The target is a bacterial DUF4258 domain-containing protein.

Target sequence: MRCREVKFSGHALRRMFERRISVDDVLAVVASGEVITEYPEDAPFPSYLILGFVRSLPIHVVVAKDKLSETCLTITAYPPDPAQWNVDFKTRRTP

Starting nanobody (VHH), numbered sequentially along the chain: EVQLVESGGGLVQPGGSLTLSCAASGSSIIDLLLAWYRQAPGKKRELVAGIAIDDSTRYMDSVKGRFTISRDNAKNSVYLQMNSLRAEDTAVYYCAALRREDGRRAKYWGQGTLVTVSS

Structure prediction before any mutation:
């Protein structure tokens, strides 16, 4: 996903610290990961769920992108819970 | 669960001003993405203004320079200052909040407040 700038909210940084996910991990996932879901109607900016692998572990990153400035705001980052996600880490398990 | 209640709508002449307020309850707004939408009769609901967690803002082109979105985390409230109002700004205005947490996505809506801009 193309971003001219990647910003982090205080919320995202707190979650990343709790989960031992570094800024560099998120930057790698945003740059080289797969966008698995798009939310074009999200406000204030469209948002994206991105899957990447860091040290062979799956990481989900949620970004909101201002398409005009190409600034991406990291909303949160987390390892996908295998109870909620199929083995591909892209599709939710049906309850 | 987040409940949103709008207020401040009314009848105003062209060129006038109104401030819309949205009081949130049930959860803090500090980690929410917040927006104002509007819907005029016979039209689709459209984004008017939004404010992200880092206070980045977005405005629709027709309101840029006239409308200002803001938030007050201490009062758990969102505002829309509307200046230089025009007849085409007549609509029901809705406050909305979006929670994005750990693969979960929840969107909350207020009931709406009517703004009428007329001579």
């Amino acid at each position: 996903m193309r971003c001219r700038e990647v910003k982090f909210s205080g919320h995202a940084l707190r979650r990343m610290f709790e989960r031992r996910i570094s800024v560099d991990d998120v930057l790698a996932v945003v740059a080289s990961g797969e966008v698995i879901t798009e939310y074009p109607e999200d406000a204030p900016f469209p948002s994206y769920l991105i899957l990447g692998f860091v040290r062979s572990l799956p990481i989900h990153v949620v970004v909101a992108k201002d398409k005009l400035s190409e600034t991406c705001l990291t909303i949160t980052a987390y390892p996908p819970d295998p109870a909620q996600w199929n083995v591909d880490f892209k599709t939710r398990r049906t309850p | 669960e987040v409940q949103l209640v709008e207020s401040g709508g009314g009848l105003v002449q062209p060129g006038g001003s109104l401030t819309l307020s949205c009081a949130a309850s049930g959860s803090s707004i500090i980690d929410l993405l917040l927006a104002w939408y509007r819907q005029a009769p016979g039209k689709k609901r459209e984004l008017v203004a939004g404010i992200a967690i880092d206070d980045s803002t977005r405005y629709m082109d027709s309101v840029k320079g006239r409308f200002t979105i803001s938030r007050d985390n201490a009062k758990n409230s969102v505002y829309l200052q509307m200046n230089s109002l025009r007849a085409e700004d007549t609509a029901v205005y809705y406050c909305a909040a979006l929670r994005r947490e750990d693969g979960r996505r929840a969107k909350y809506w207020g009931q709406g407040t009517l703004v009428t801009v007329s001579s």

All structures and binding outcomes described here are computed predictions, not measurements.

## Design 1: positions 50 and 103

The starting nanobody is the first template, the best design so far on which substitutions are made. With G50→F and G103→L, modelled binding drops sharply. In the template, G50 of CDR2 lies just against target P44, and the backbone of G103 in CDR3 hydrogen-bonds to target Y78 and R92. The variant cannot be placed reliably on the target; either new side chain may lack room.

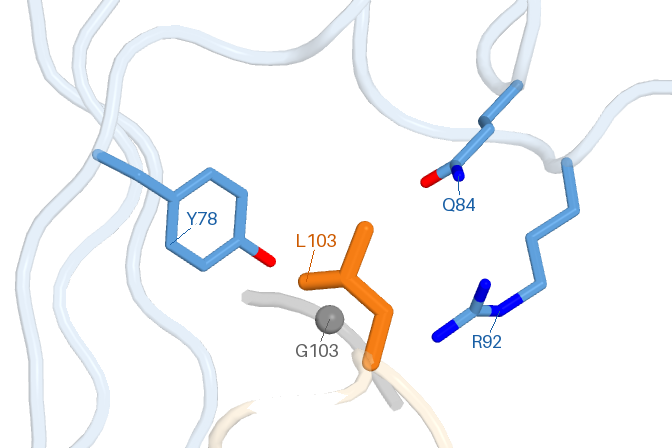
G103→L near target Y78, Q84 and R92, with the old side chain in gray, the new one in orange and target residues in blue. Each close-up shows one of several predicted models, with close polar atoms joined by dashes; only those that persist from model to model count as bonds in the text.

## Design 2: positions 51, 53 and 54

Carrying I51→F, I53→P and D54→E, the binder is expected to attach far less firmly. In the template's CDR2, I51 grazes target P44, I53 rests on target S9 and I75, and D54 forms a salt bridge with target K7. No dependable complex emerges. Proline may distort the loop, but its effect is not isolated.

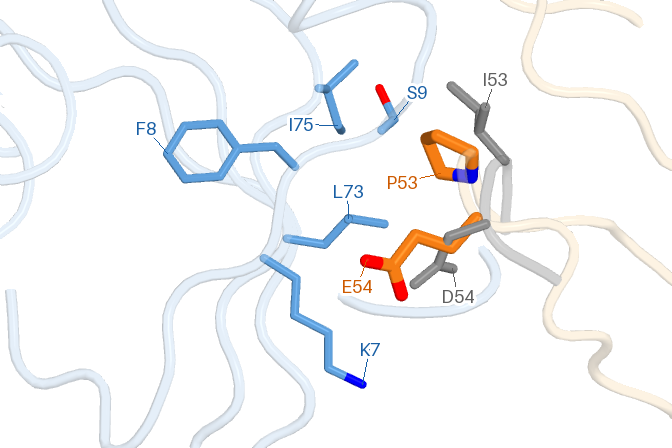
I53→P and D54→E beside target K7, F8, S9, L73 and I75.

## Design 3: position 53

When I53→F is applied, predicted binding strengthens. Isoleucine meets target S9 and I75, whereas phenylalanine also reaches target K7, F8 and L73. The broad ring probably covers these strands better, outweighing the loss of the hydrogen bond from binder D31 to target H11. This design becomes the template.

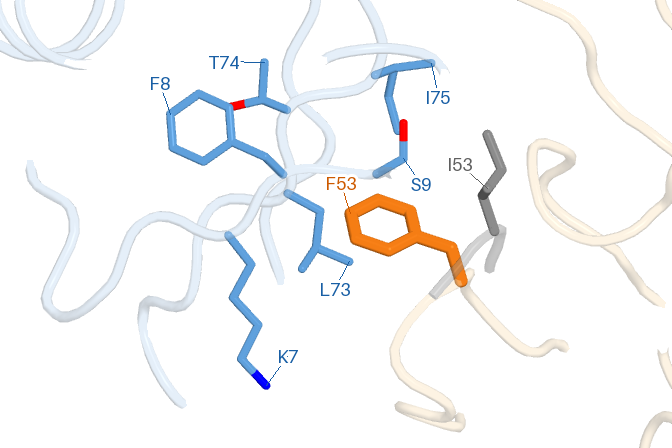
I53→F among target K7, F8, S9, L73, T74 and I75.

## Design 4: position 31

Against the template, D31→N is predicted to be about equivalent. The neutral amide gives up CDR1's salt bridge with target R14 and only skims target H11, which also loses its hydrogen bond to binder E101. The salt bridge therefore appears dispensable, although the template keeps D31.

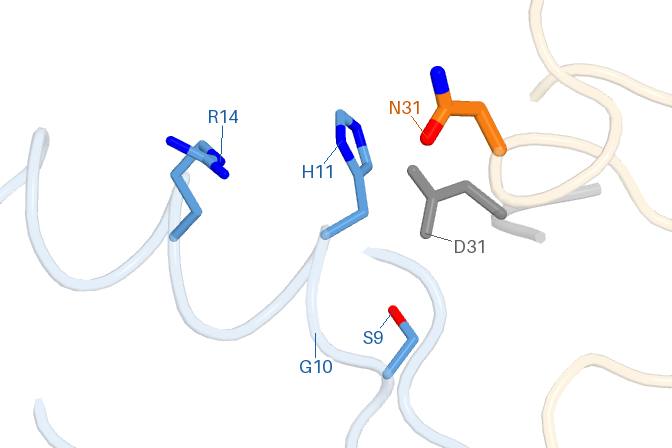
D31→N beside target S9, G10, H11 and R14.

## Design 5: position 58

For the R58→F variant, computed affinity falls steeply. The CDR2 arginine lies against target P44 and hydrogen-bonds to its backbone. A phenylalanine side chain cannot donate that bond, and the variant finds no convincing position on the target. Because the substitution stands alone, it suggests that R58 is an anchor.

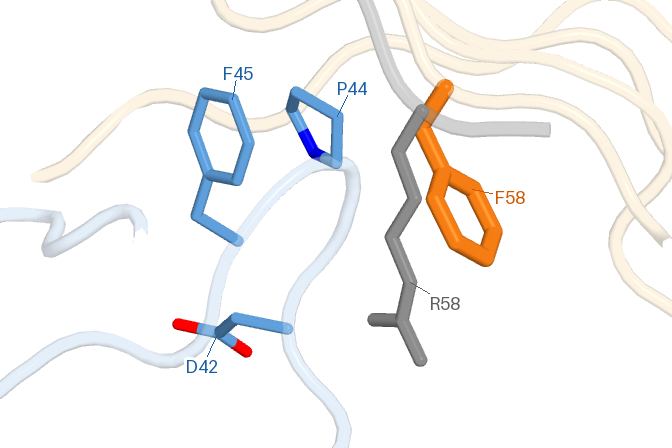
R58→F near target D42, P44 and F45.

## Design 6: position 53

The predicted effect of F53→Y is that binding gets neither appreciably stronger nor weaker. Tyrosine stays against target F8, S9 and L73, loses contact with I75, and adds hydrogen bonds to the target backbone at K7, S9 and T74. These may only repay the cost of stripping water from the hydroxyl. The template retains F53.

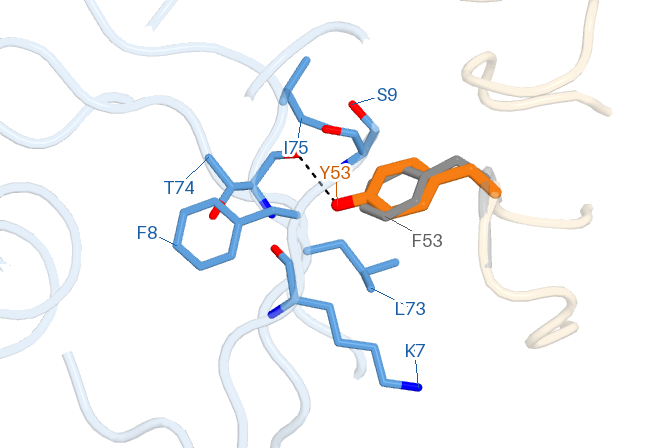
F53→Y among target K7, F8, S9, L73, T74 and I75.

## Design 7: positions 52 and 98

With A52→L and L98→N, modelled binding drops heavily. L52 presses on target P44, F45 and L73, which alanine only brushes, while N98 loosens CDR3's contact with target D42. Elsewhere, binder R100 loses its hydrogen bond to target S47, and binder R104 approaches the like charge of target R92. The larger residue at 52 may wedge the binder out of position, though either substitution could be responsible.

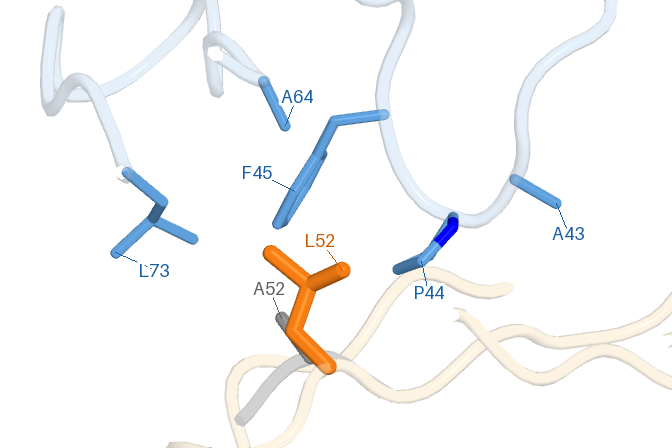
A52→L facing target A43, P44, F45, A64 and L73.

## Design 8: positions 33, 55 and 100

Carrying L33→I, D55→G and R100→W, the binder is expected to attach less firmly. I33 preserves CDR1's contact with target P44 and I75, and position 55 has no lasting target partner before or after. W100 covers target Y39, V62 and I75 as arginine does, but forfeits the salt bridge to D42 and the hydrogen bond to S47. Binder F53 also slips off target K7 and I75. No single substitution can be blamed.

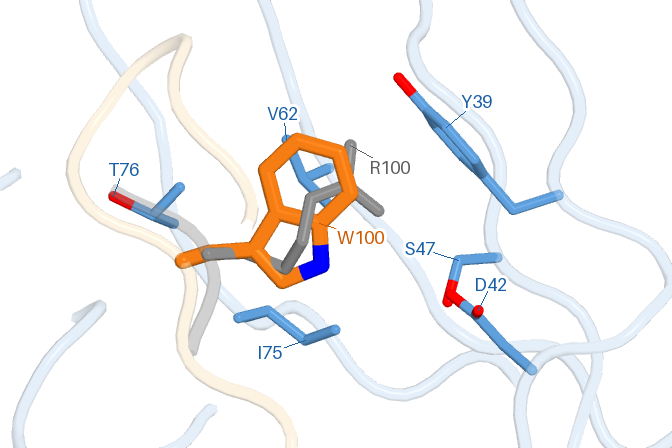
R100→W among target Y39, D42, S47, V62 and I75.

## Design 9: positions 50, 100 and 102

When G50→N, R100→Y and D102→A are applied, predicted binding weakens greatly, and no reliable complex forms. The design removes the charges that pair binder R100 with target D42 and binder D102 with target R19. Like design 1, it also puts a side chain at position 50, so crowding near target P44 is another possible cause.

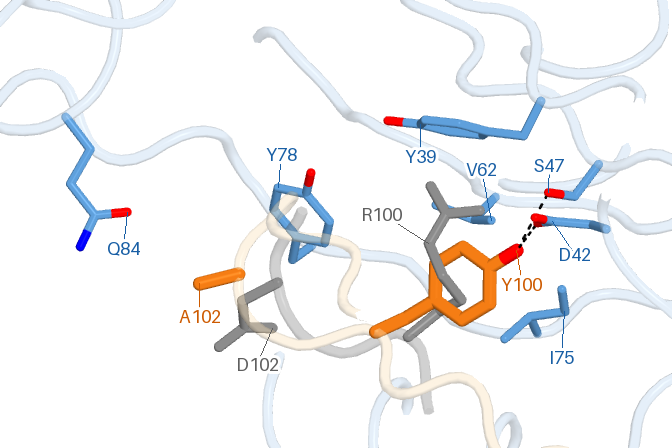
R100→Y and D102→A with target Y39, D42, S47, V62, I75 and Y78.

## Design 10: positions 33 and 57

Against the template, L33→I with T57→D is predicted to be far weaker. I33 still meets target P44 and I75, while D57 loses threonine's faint contact with target F45. As in design 8, binder F53 leaves target K7 and I75, hinting that a β-branched residue at 33 disturbs nearby packing. These modest changes do not fully explain so large a loss.

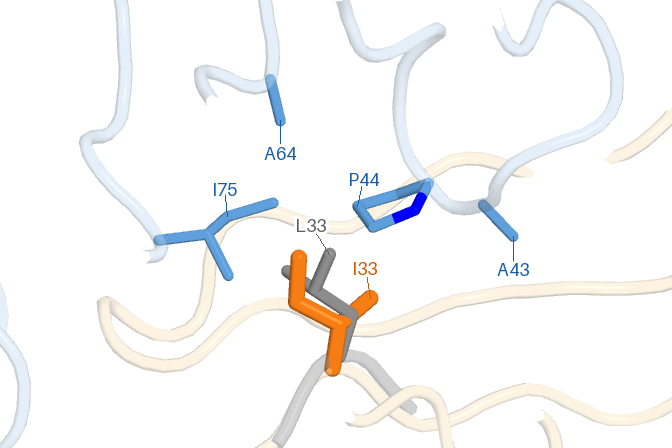
L33→I beside target A43, P44, A64 and I75.

## Design 11: position 52

For the A52→W variant, computed affinity falls drastically, and the binder's placement becomes uncertain. Alanine sits just within reach of target P44, F45 and L73. Together with design 7, this lone substitution suggests that the space is too shallow for a large side chain.

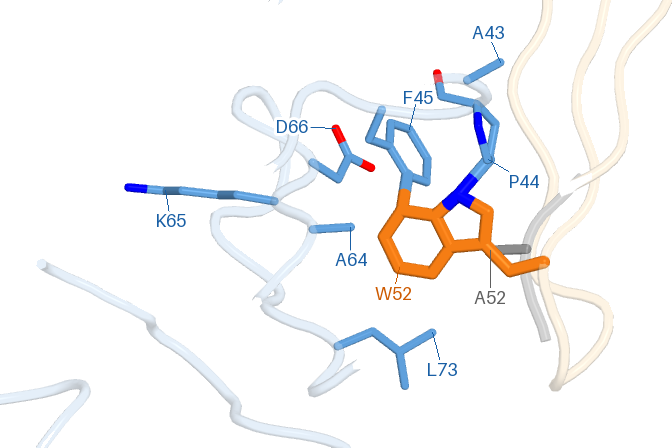
A52→W facing target P44, F45, A64, D66 and L73.

## Design 12: positions 33 and 102

The predicted effect of L33→Y and D102→R is that binding gets much weaker. Tyrosine adds target A43 and A64 to leucine's contacts. R102 gains backbone hydrogen bonds to target Y78 and R92, but replaces the salt bridge to target R19 with adjacent positive charges. Binder E101 also loses its links to target H11 and R15. Repulsion from this basic helix is plausible, as is crowding by the tyrosine.

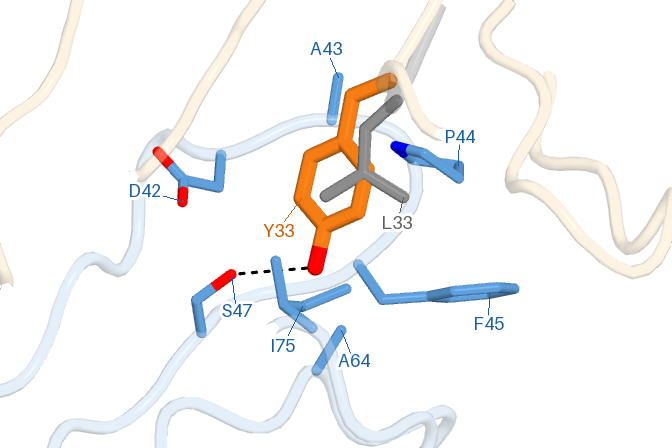
L33→Y among target A43, P44, S47, A64 and I75.

## Design 13: positions 33 and 51

With L33→Y and I51→T, modelled binding drops sharply. Position 51 hardly engages target P44 in either form. Y33 again spreads onto target A43 and A64, and binder R100 again loses its hydrogen bond to target S47. This recurrence without the charge reversal suggests that tyrosine is too large here, although T51 could also unsettle CDR2.

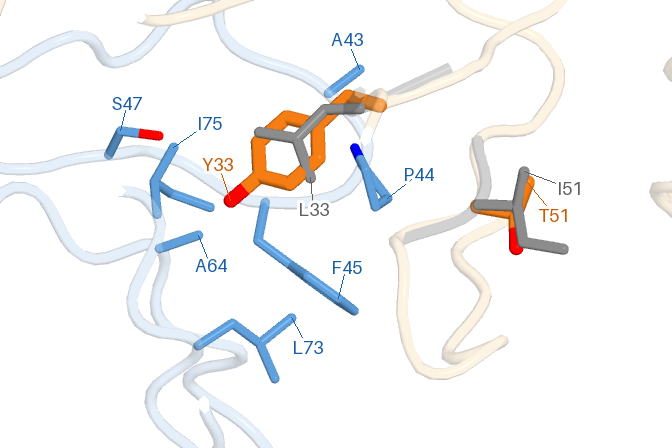
L33→Y and I51→T near target A43, P44, S47, A64 and I75.

## Design 14: positions 56 and 103

Carrying S56→K and G103→V, the binder is expected to attach far less firmly. K56 keeps serine's contact with target F45 and extends to T71. V103 exchanges glycine's backbone hydrogen bonds to target Y78 and R92 for nonpolar contact with W85, and binder F53 loses target K7. The contacts do not reveal which substitution causes the decline.

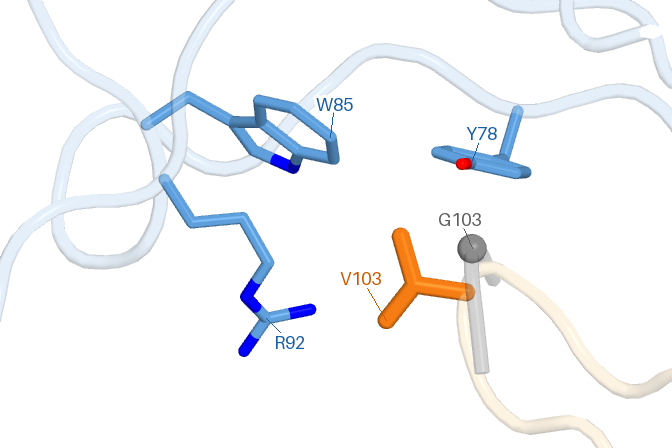
G103→V beside target Y78, W85 and R92.

## Design 15: positions 101 and 105

When E101→Q and R105→M are applied, predicted binding weakens. Glutamine keeps neither the salt bridge to target R15 nor the hydrogen bond to H11. Methionine gives up the salt bridge to target D42 and the contact with Y39. Since the replacements are broadly similar in size to the originals, lost charge pairing in CDR3 is the likeliest explanation.

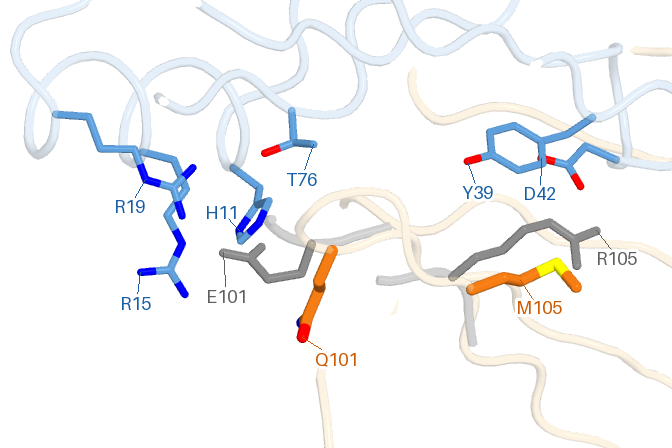
E101→Q and R105→M with target H11, R15, R19, Y39 and D42.

## Design 16: positions 33, 34 and 56

Against the template, the combination of L33→F, L34→Y and S56→H is predicted to be much weaker. F33 retains target P44 and I75, Y34 makes no lasting contact, and H56 gains target T71, L73 and a hydrogen bond to D66. However, the salt bridges from binder D31 to target R14 and from binder D54 to target K7 disappear. The added bulk may shift CDR1 and CDR2 away from their established partners.

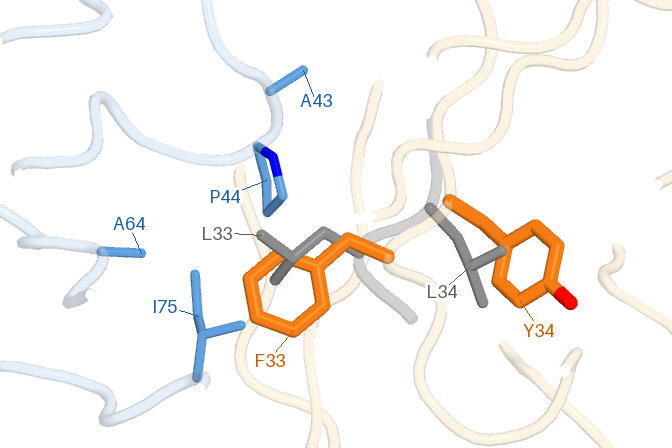
L33→F and L34→Y near target A43, P44, A64 and I75.

## Design 17: positions 50, 101 and 102

For the variant with G50→Y, E101→D and D102→F, computed affinity falls steeply, and no trustworthy arrangement is found. The design shortens the acid that reaches target R15 and removes the one paired with target R19. It also shares its result with both earlier replacements of binder G50, which suggests, without proving, that this position has no spare room.

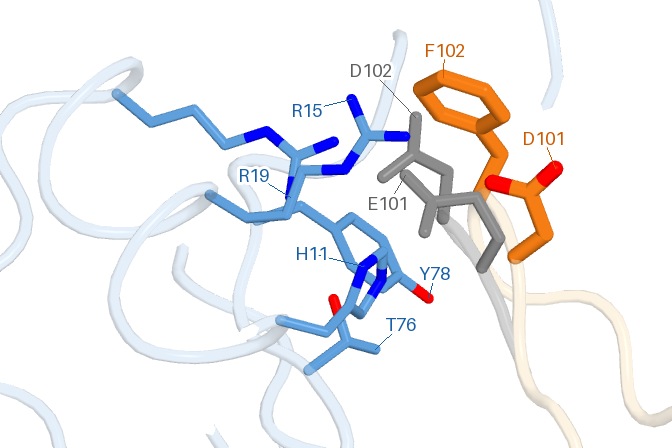
E101→D and D102→F beside target H11, R15, R19, T76 and Y78.

## Design 18: positions 100 and 103

The predicted effect of R100→W and G103→I is that binding gets stronger. W100 lies on target Y39, V62 and I75 without arginine's polar bonds to D42 and S47. I103 trades backbone hydrogen bonds to target Y78 and R92 for packing against W85 and R92. Burial of nonpolar surface may compensate for these losses. Similar contacts accompany poorer outcomes in designs 8 and 14, so the credit belongs only to the pair. Both substitutions join F53 in the template.

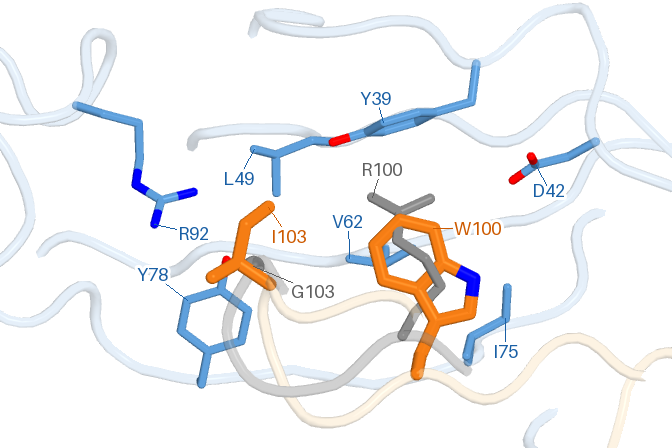
R100→W and G103→I among target Y39, D42, V62, I75, Y78 and R92.

## Design 19: positions 33, 100 and 103

With L33→H, W100→H and I103→G, modelled binding rises. H33 keeps leucine's contacts with target P44 and I75. H100 covers target Y39, V62 and I75 as tryptophan does and adds a hydrogen bond to D42, while the restored G103 recovers its backbone bonds to target Y78 and R92. Binder F53 also picks up target K7 and T74. The compact histidine rings may allow packing and polar bonding to coexist, although the three effects cannot be separated.

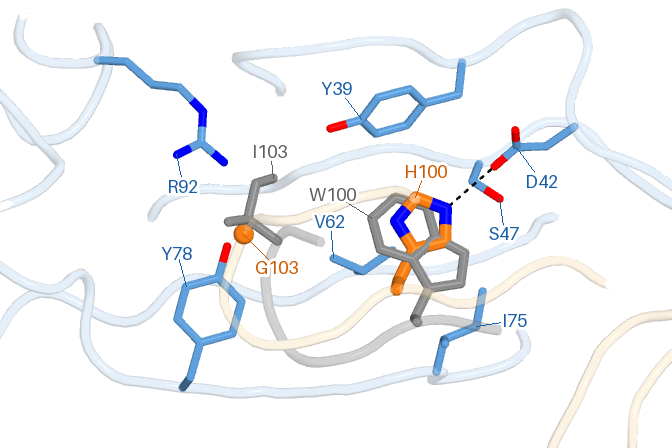
W100→H and I103→G among target Y39, D42, V62, I75, Y78 and R92.

## What the target favors

Design 19 is the best overall and is predicted to bind far more strongly than the starting nanobody, with a confidently modelled interface. Its net substitutions are L33→H, I53→F and R100→H.

Final sequence: EVQLVESGGGLVQPGGSLTLSCAASGSSIIDLHLAWYRQAPGKKRELVAGIAFDDSTRYMDSVKGRFTISRDNAKNSVYLQMNSLRAEDTAVYYCAALRHEDGRRAKYWGQGTLVTVSS

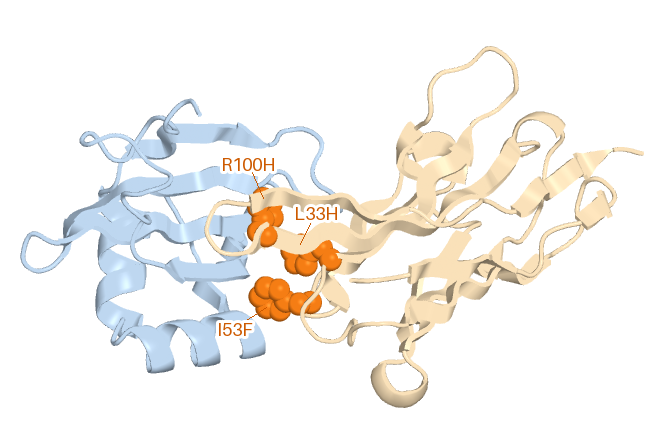
The whole final complex, with the target in pale blue, the binder in pale orange and the side chains that differ from the start as orange spheres.

The predictions favor a binder that covers the target's strands with rings of suitable size. Binder position 53 prefers an aromatic residue: phenylalanine gives the only gain traceable to a single substitution, and tyrosine serves about equally. Position 100 needs to cover target Y39, V62 and I75, and histidine does so while bonding to D42. Position 33, against target P44 and I75, accommodates leucine or histidine. Isoleucine, phenylalanine and tyrosine appear there only in poorer designs, though always alongside other substitutions.

Around this core, the predictions favor complementary polar groups. Binder R58 holds the backbone of target P44, the binder's acidic D54, E101 and D102 face target K7, R15 and R19, and binder R105 pairs with target D42. The charge on binder D31 seems optional. At binder position 103, glycine supports backbone hydrogen bonding, although isoleucine is workable alongside W100.

The changes to avoid, on these predictions, are bulk at binder position 52 and probably any side chain at 50, both close to the target's P44 loop. It also appears unwise to give up the R58 hydrogen bond, neutralize E101 and R105 together, or set a positive charge beside target R19.